Q: The target is the UDP-N-acetylglucosamine transferase subunit ALG13 from Alphaproteobacteria: MIFVTVGSMMAFDRLILSMDKWALAHADGEVLAQIGGGAYRPSHMRWTRMLSPSKFQEAVSNAAVLVAHAGMGSYFVAAKMRKPIVMLPRLAMNREHTTDHQLHTIKWLRDKPGVYAAMSDDELDSAIEKAMAGGHVADADFANFAPEPFLMRVRQFLVN

The starting design is an 87-residue minibinder: RRRRRSRSSRRRRRRRRRRLARELKEMFRKEKENGFFPEDVYKLFIELFDALEDGDDALAADIGIDLAEISDDIAEIVEAILEVAAE

Co-folded model of the target and the binder:
């Protein structure tokens, strides 16, 4: 099973359309897509706009491969759950982001184990095939972001 | 209350934003040395602060969206930083 996520409520119809085409071409490949605020409605895969935290964890746990935008949060999900991840960057030219920052993000993420970059739609099939055969993202030894004393210091600095 | 923007006011805002970005970079660098930051999260925060220092609001907003995906705590801090930087 493939789990597709756009990372937030922000639309990413290009990814969702591309994965709907993949699902049509791979009848045995089951796909679930979290599409956020996207306008494209898939015809060949299951989809939802949002998932509760428990349903999201279940979808990731059941997935053989994650397919996501090139966001750091999606990378950390893959690392935590030991899943291979295919990443497609959002592009400013398509109004998917205001800038091309995700192109910079994916350039450094793609060198990590278990990350399979698709720099364009036509690379998704190959990236998914590699992800199915490849290793997972290495565990991130990640504590929760910053202990409360640091968060308080940042808040104090910001009000001064 | 004055709402008019002048060249002097814009210079003062730009200097304030640069100082904000530099102070935040130092605070986060010190905390990273304590081992509480994954390298990738730290790098993304540094990119945010560099964008703020450069006055690149579009880039800062995009980086902020991507940072906010990581956790609710990160989302809260990023929102606060961007609100102060917009003043």
């Amino acid at each position: 099973m493939i789990f597709v996520t756009v990372g937030s409520m922000m639309a990413f119809d290009r990814l969702i359309l591309s994965m709907d085409k993949w699902a049509l071409a791979h009848a045995d490949g089951e796909v679930l897509a979290q599409i956020g605020g996207g306008a494209y409605r898939p015809s060949h895969m299951r989809w939802t706009r949002m998932l509760s935290p428990s349903k999201f964890q279940e979808a990731v746990s059941n997935a053989a491969v994650l397919v996501a935008h090139a966001g750091m949060g999606s990378y950390f999900v893959a690392a935590k759950m030991r899943k291979p991840i295919v990443m497609l960057p959002r592009l400013a030219m398509n109004r998917e982001h205001t800038t091309d920052h995700q192109l910079h993000t994916i350039k450094w993420l793609r060198d990590k184990p278990g990350v399979y970059a698709a720099m364009s739609d036509d690379e998704l099939d190959s990236a998914i095939e590699k992800a199915m055969a490849g290793g997972h993202v290495a565990d991130a030894d990640f504590a929760n972001f910053a202990p409360e004393p640091f968060l308080m210091r940042v808040r104090q600095f910001l009000v001064n | 209350r004055r709402r008019r923007r002048s060249r002097s006011s814009r210079r003062r805002r730009r200097r304030r934003r640069r100082r904000l970005a530099r102070e935040l970079k130092e605070m986060f660098r010190k905390e990273k040395e304590n081992g509480f930051f994954p390298e990738d999260v730290y790098k993304l925060f540094i990119e945010l602060f560099d964008a703020l220092e450069d006055g690149d609001d579009a880039l800062a907003a995009d980086i902020g969206i991507d940072l906010a995906e990581i956790s609710d705590d990160i989302a809260e801090i990023v929102e606060a930083i961007l609100e102060v930087a917009a003043e």

Where do they meet?

A: Binder helices 1 and 4 cover a hydrophobic target helix bearing Phe150, Val154 and Phe157. Helix 2 lies against the target's Met72, Phe76 and Trp108, and helix 3 meets its polar stretch from His97 to Gln102. Structures and outcomes alike are computed, not measured.

Q: What happens in the first round, with binder Phe28 to Ile and Ile63 to Gln?

A: Predicted affinity decreases. In helix 1, Phe28 touches target Phe150 and Val154, while the smaller Ile reaches only Phe150. Position 63 stays against target His101 but becomes polar. Either swap could be responsible.

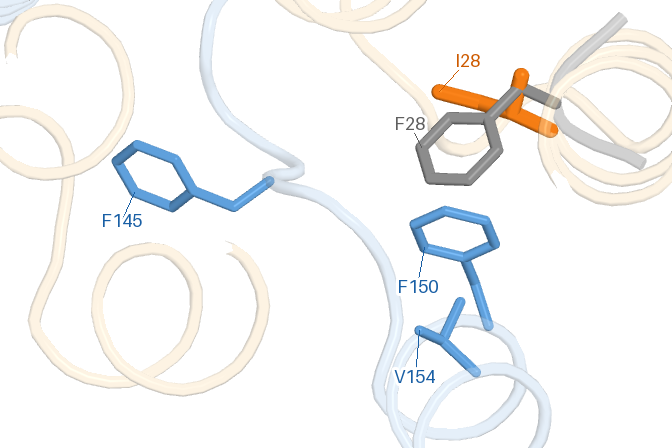
Phe28 to Ile near target Phe145, Phe150 and Val154, with the old side chain gray, the new one orange and target residues blue. Only one of the repeated predictions is pictured each time, with dashes for its possible hydrogen bonds; the text counts only contacts that most of the models share.

Q: And binder Glu69 to His with Val84 to Ile?

A: The pair is expected to hurt. In helix 3, Glu69 hydrogen-bonds to the target's His69 and Ser74; its replacement loses those bonds and lies against target Phe56, Gly73 and Val77. Position 84 touches target Leu158 either way, so position 69 seems the likelier cause.

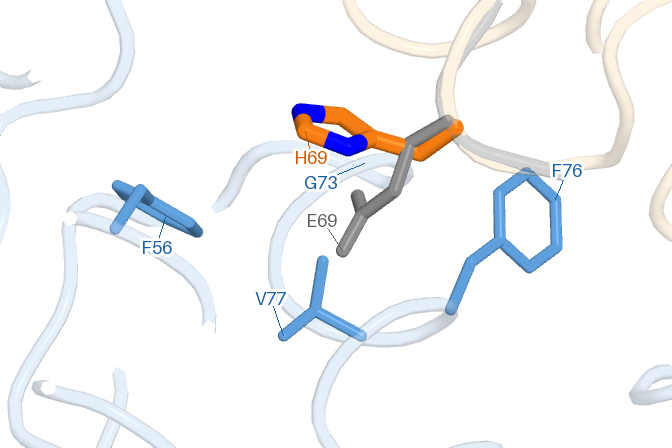
Glu69 to His near target Phe56, Gly73, Phe76 and Val77, with the old binder overlaid on the new pose.

Q: What about binder Arg7 to Pro?

A: It is predicted to be neutral. Neither residue keeps a consistent target contact this early in helix 1. The starting sequence remains the working design.

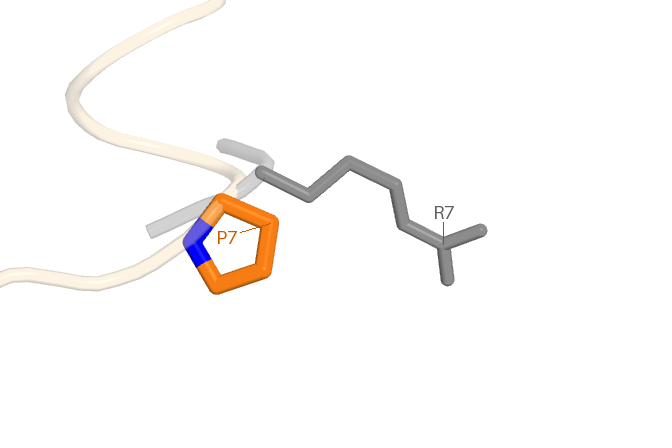
Arg7 to Pro, with no target residue near enough to show.

Q: How does binder Asp62 to Leu fare?

A: It is predicted to be severely damaging. From helix 3, Asp62 hydrogen-bonds to target His97 and Thr99 and to the backbone of Thr98 and Thr99. Leucine's side chain cannot make such bonds, which may explain why the binder can no longer be placed reliably.

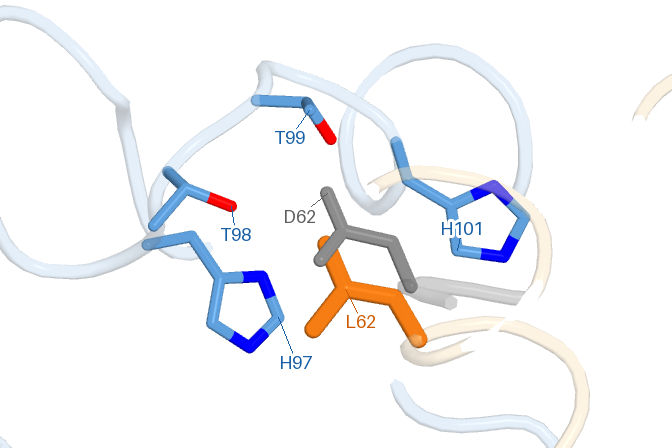
Asp62 to Leu beside target His97, Thr98, Thr99 and His101.

Q: And binder Leu44 to Arg with Val84 to Met?

A: Predicted affinity decreases sharply. Leu44 in helix 2 rests on target Met72, and Val84 in helix 4 on target Leu158. The variant's placement is too uncertain to read new contacts, though a charge beside Met72 is a plausible problem.

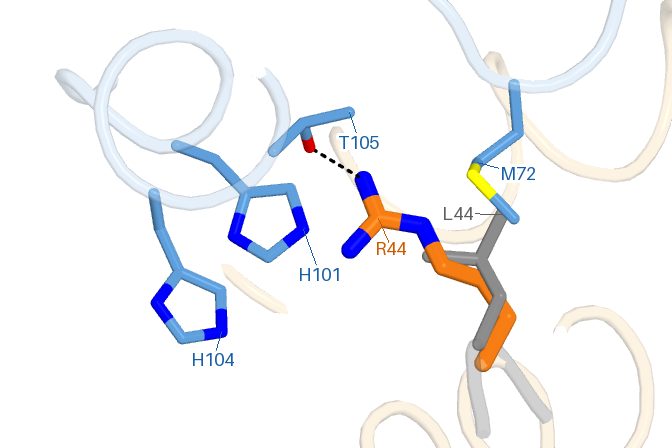
Leu44 to Arg near target Met72, His101, His104 and Thr105.

Q: What do binder Leu59 to Gln and Ala80 to Val do?

A: Together they are predicted to be deleterious. Gln59 keeps leucine's contact with target His101 and adds a hydrogen bond to Thr99, while Val80 sits against target Leu158, which alanine only grazes. These contacts do not explain the decline.

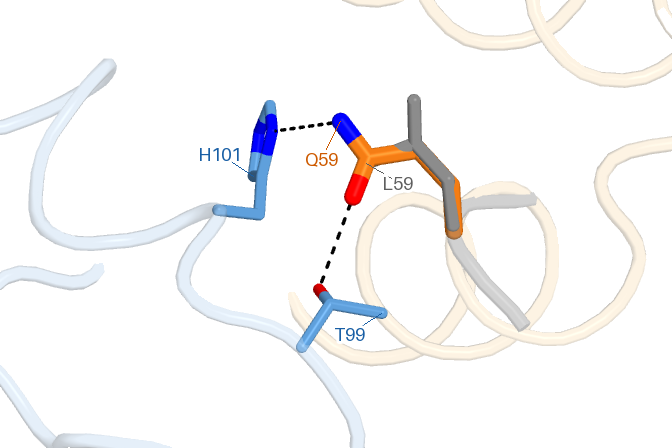
Leu59 to Gln beside target Thr99 and His101.

Q: What about binder Asp62 to Gln?

A: It is expected to hurt badly, and no dependable binding arrangement emerges. Glutamine can hydrogen-bond but is longer and uncharged, suggesting that polarity alone does not satisfy the target's His97 to Thr99 loop.

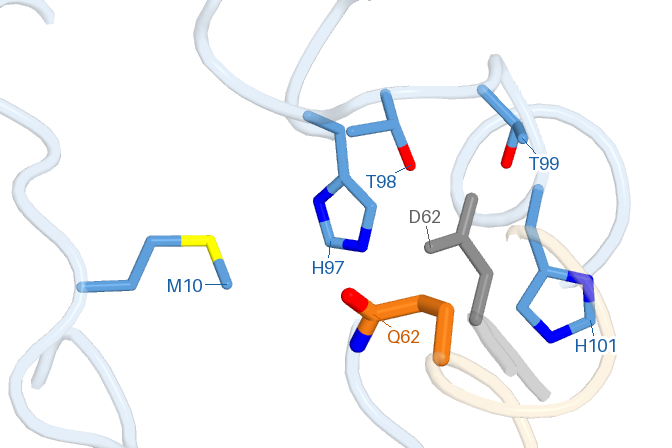
Asp62 to Gln near target Met10, His97, Thr98, Thr99 and His101.

Q: And binder Glu31 to Ile with Asp66 to Pro?

A: This round is predicted to be strongly deleterious, leaving the binder's position unresolved. The swaps remove Glu31's salt bridge to target Arg153 and Asp66's hydrogen bond to target Gln102. Proline may also distort helix 3, but these effects cannot be separated.

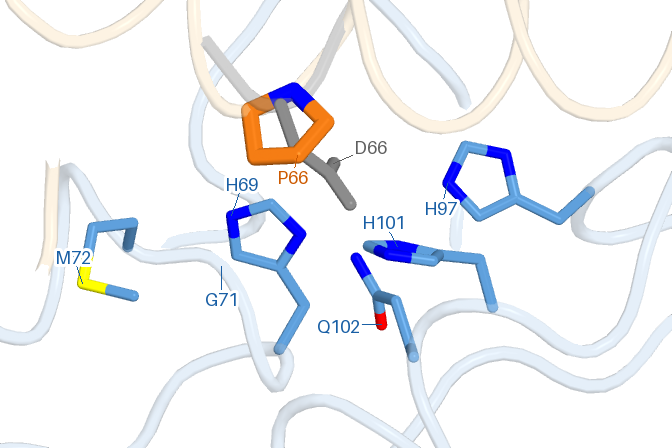
Asp66 to Pro, overlaid on the earlier pose, near target His69, Gly71, Met72, His97, His101 and Gln102.

Q: How does binder Glu47 to Arg fare?

A: Predicted affinity increases. In helix 2, Glu47 hydrogen-bonds to target His101; arginine does too, and also bonds to and lies against His104, probably thanks to its longer reach. Binder Asp66 meanwhile switches from target Gln102 to His101 and the Met72 backbone. Arg47 joins the working design.

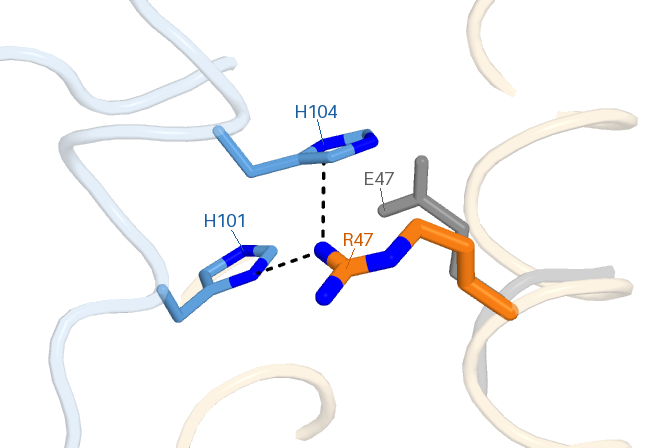
Glu47 to Arg beside target His101 and His104.

Q: What about binder Asp40 to Trp?

A: It is predicted to be damaging. In helix 2, Asp40 touches target Met72 and Trp108, hydrogen-bonds to Trp108 and forms a salt bridge with Lys112. Tryptophan keeps only the packing, apparently giving up the polar bonds without finding new partners for its bulk.

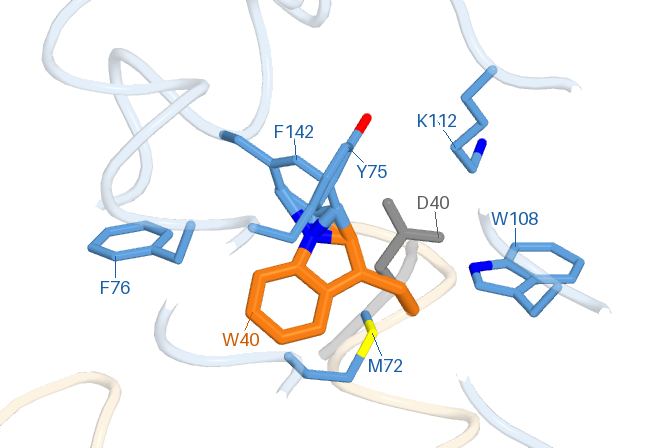
Asp40 to Trp among target Met72, Tyr75, Phe76, Trp108, Lys112 and Phe142.

Q: And binder Glu31 to Asp with Leu44 to Ala?

A: The pair is expected to hurt. Asp31 preserves the contact with target Phe150 and the salt bridge to Arg153. Ala44 touches target Trp108 but loses Met72, making lost hydrophobic packing a likely, though unisolated, cause.

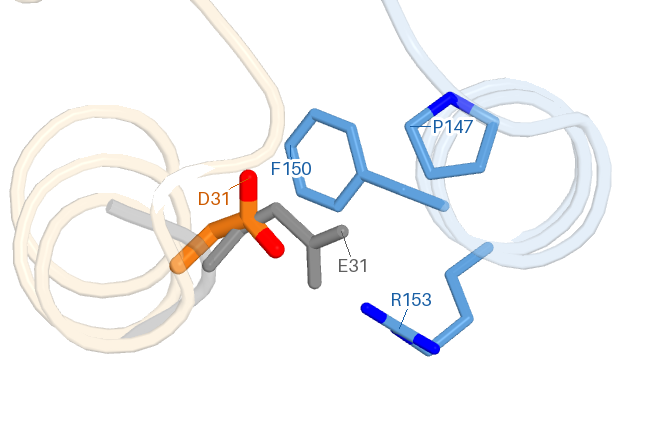
Glu31 to Asp near target Pro147, Phe150 and Arg153.

Q: What do binder Asp40 to Leu and Asp73 to Thr do?

A: They are predicted to be beneficial. Leu40 gives up aspartate's polar bonds but nestles among target Met72, Tyr75, Phe76, Trp108 and Lys112, seemingly fitting this largely hydrophobic pocket better than tryptophan. In helix 4, Thr73 keeps target Leu151 and adds Pro147. Neither swap can be credited alone, and both enter the working design.

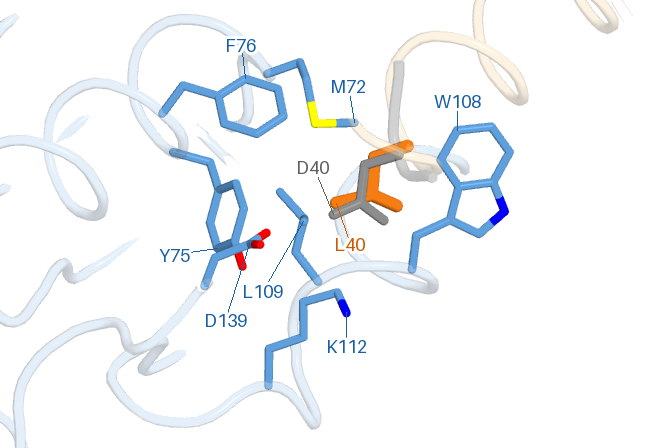
Asp40 to Leu among target Met72, Tyr75, Phe76, Trp108, Leu109, Lys112 and Asp139.

Q: And binder Leu44 to Val with Leu59 to Phe?

A: Predicted affinity decreases. Val44 still touches target Met72 and Trp108, and Phe59 adds target His101 and His104 to leucine's contact with Thr99, so the local contacts offer no clear reason. Farther away, binder Phe36 loses its backbone hydrogen bond with target Ala146.

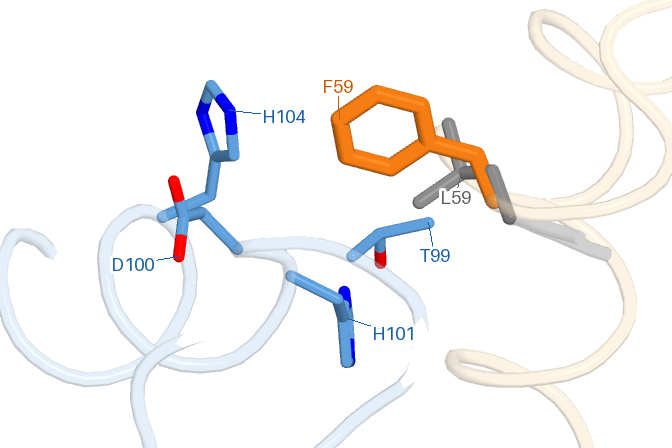
Leu59 to Phe near target Thr99, Asp100, His101 and His104.

Q: How does binder Leu44 to Lys fare?

A: It is predicted to be highly damaging. Lysine keeps target Met72, loses Trp108 and hydrogen-bonds to His101 and Thr105, while binder Asp66 loses its hold on His101. The new bonds probably cannot repay burying a charge and disturbing that neighbor.

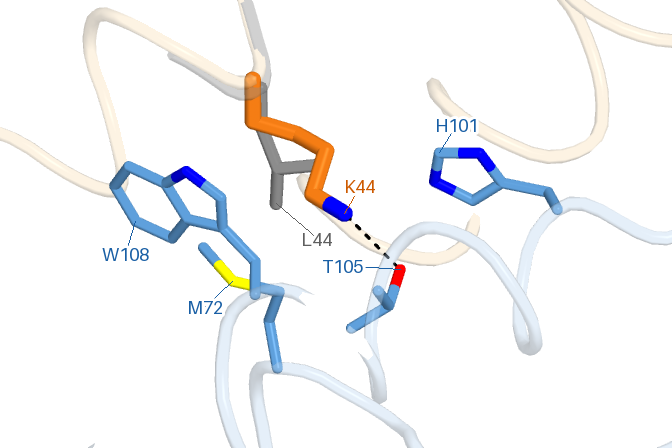
Leu44 to Lys among target Met72, His101, Thr105 and Trp108.

Q: And binder Asp62 to Phe with Glu69 to Gln?

A: The pair is predicted to be deleterious. Phe62 trades aspartate's hydrogen bonds for packing against target Met10 and His97. Position 69 loses its bond to target Ser8, instead touching Gly73 and bonding through its backbone to Lys80. The ring's packing might explain why the drop is milder than with Leu62 or Gln62, but the rest of the binder differs too.

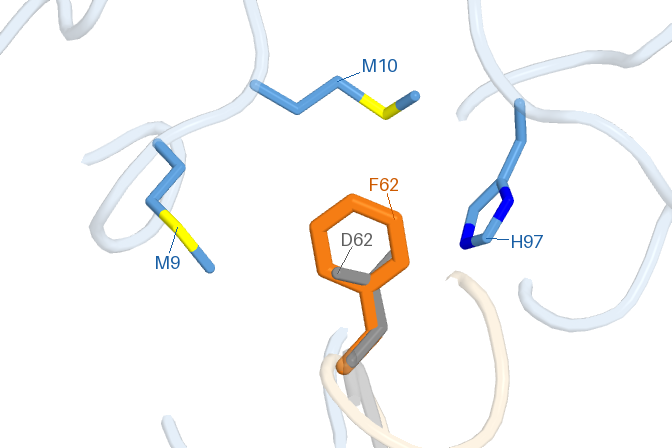
Asp62 to Phe near target Met9, Met10 and His97, with the old binder overlaid on the new pose.

Q: Which design comes out best overall?

A: The working design carrying Glu47 to Arg, Asp40 to Leu and Asp73 to Thr, with a confidently modelled interface and predicted affinity far above the start: RRRRRSRSSRRRRRRRRRRLARELKEMFRKEKENGFFPELVYKLFIRLFDALEDGDDALAADIGIDLAEISDTIAEIVEAILEVAAE

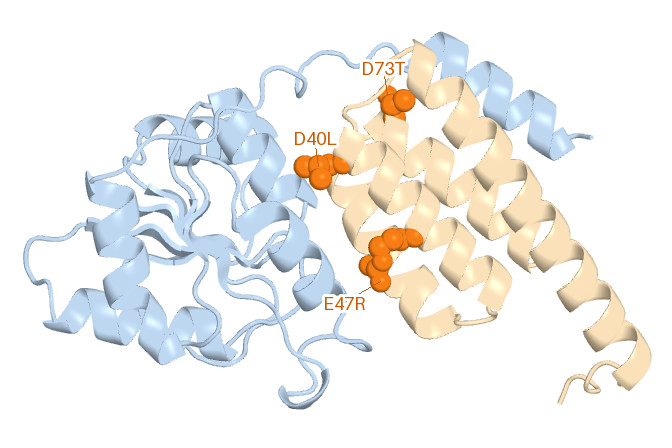
The final complex, with the target pale blue, the binder pale orange and the changed side chains as orange spheres.

Q: What does this target want from a binder?

A: At the polar stretch, the predictions favor a short, acidic Asp62 against the target's His97 to Thr99 loop and a long Arg47 reaching its His101 and His104. Around target Met72 and Trp108, they favor medium-sized hydrophobic side chains: binder Leu44, and Leu40 when accompanied by Thr73 near target Pro147.

On evidence from paired swaps only, they also favor keeping binder Phe28 on the hydrophobic helix, an acid at 31 facing target Arg153, and the hydrogen-bonding binder residues Asp66 and Glu69. They disfavor replacing Asp62, a positive charge at 44, tryptophan at 40 and possibly a smaller residue at 44 or proline within helix 3.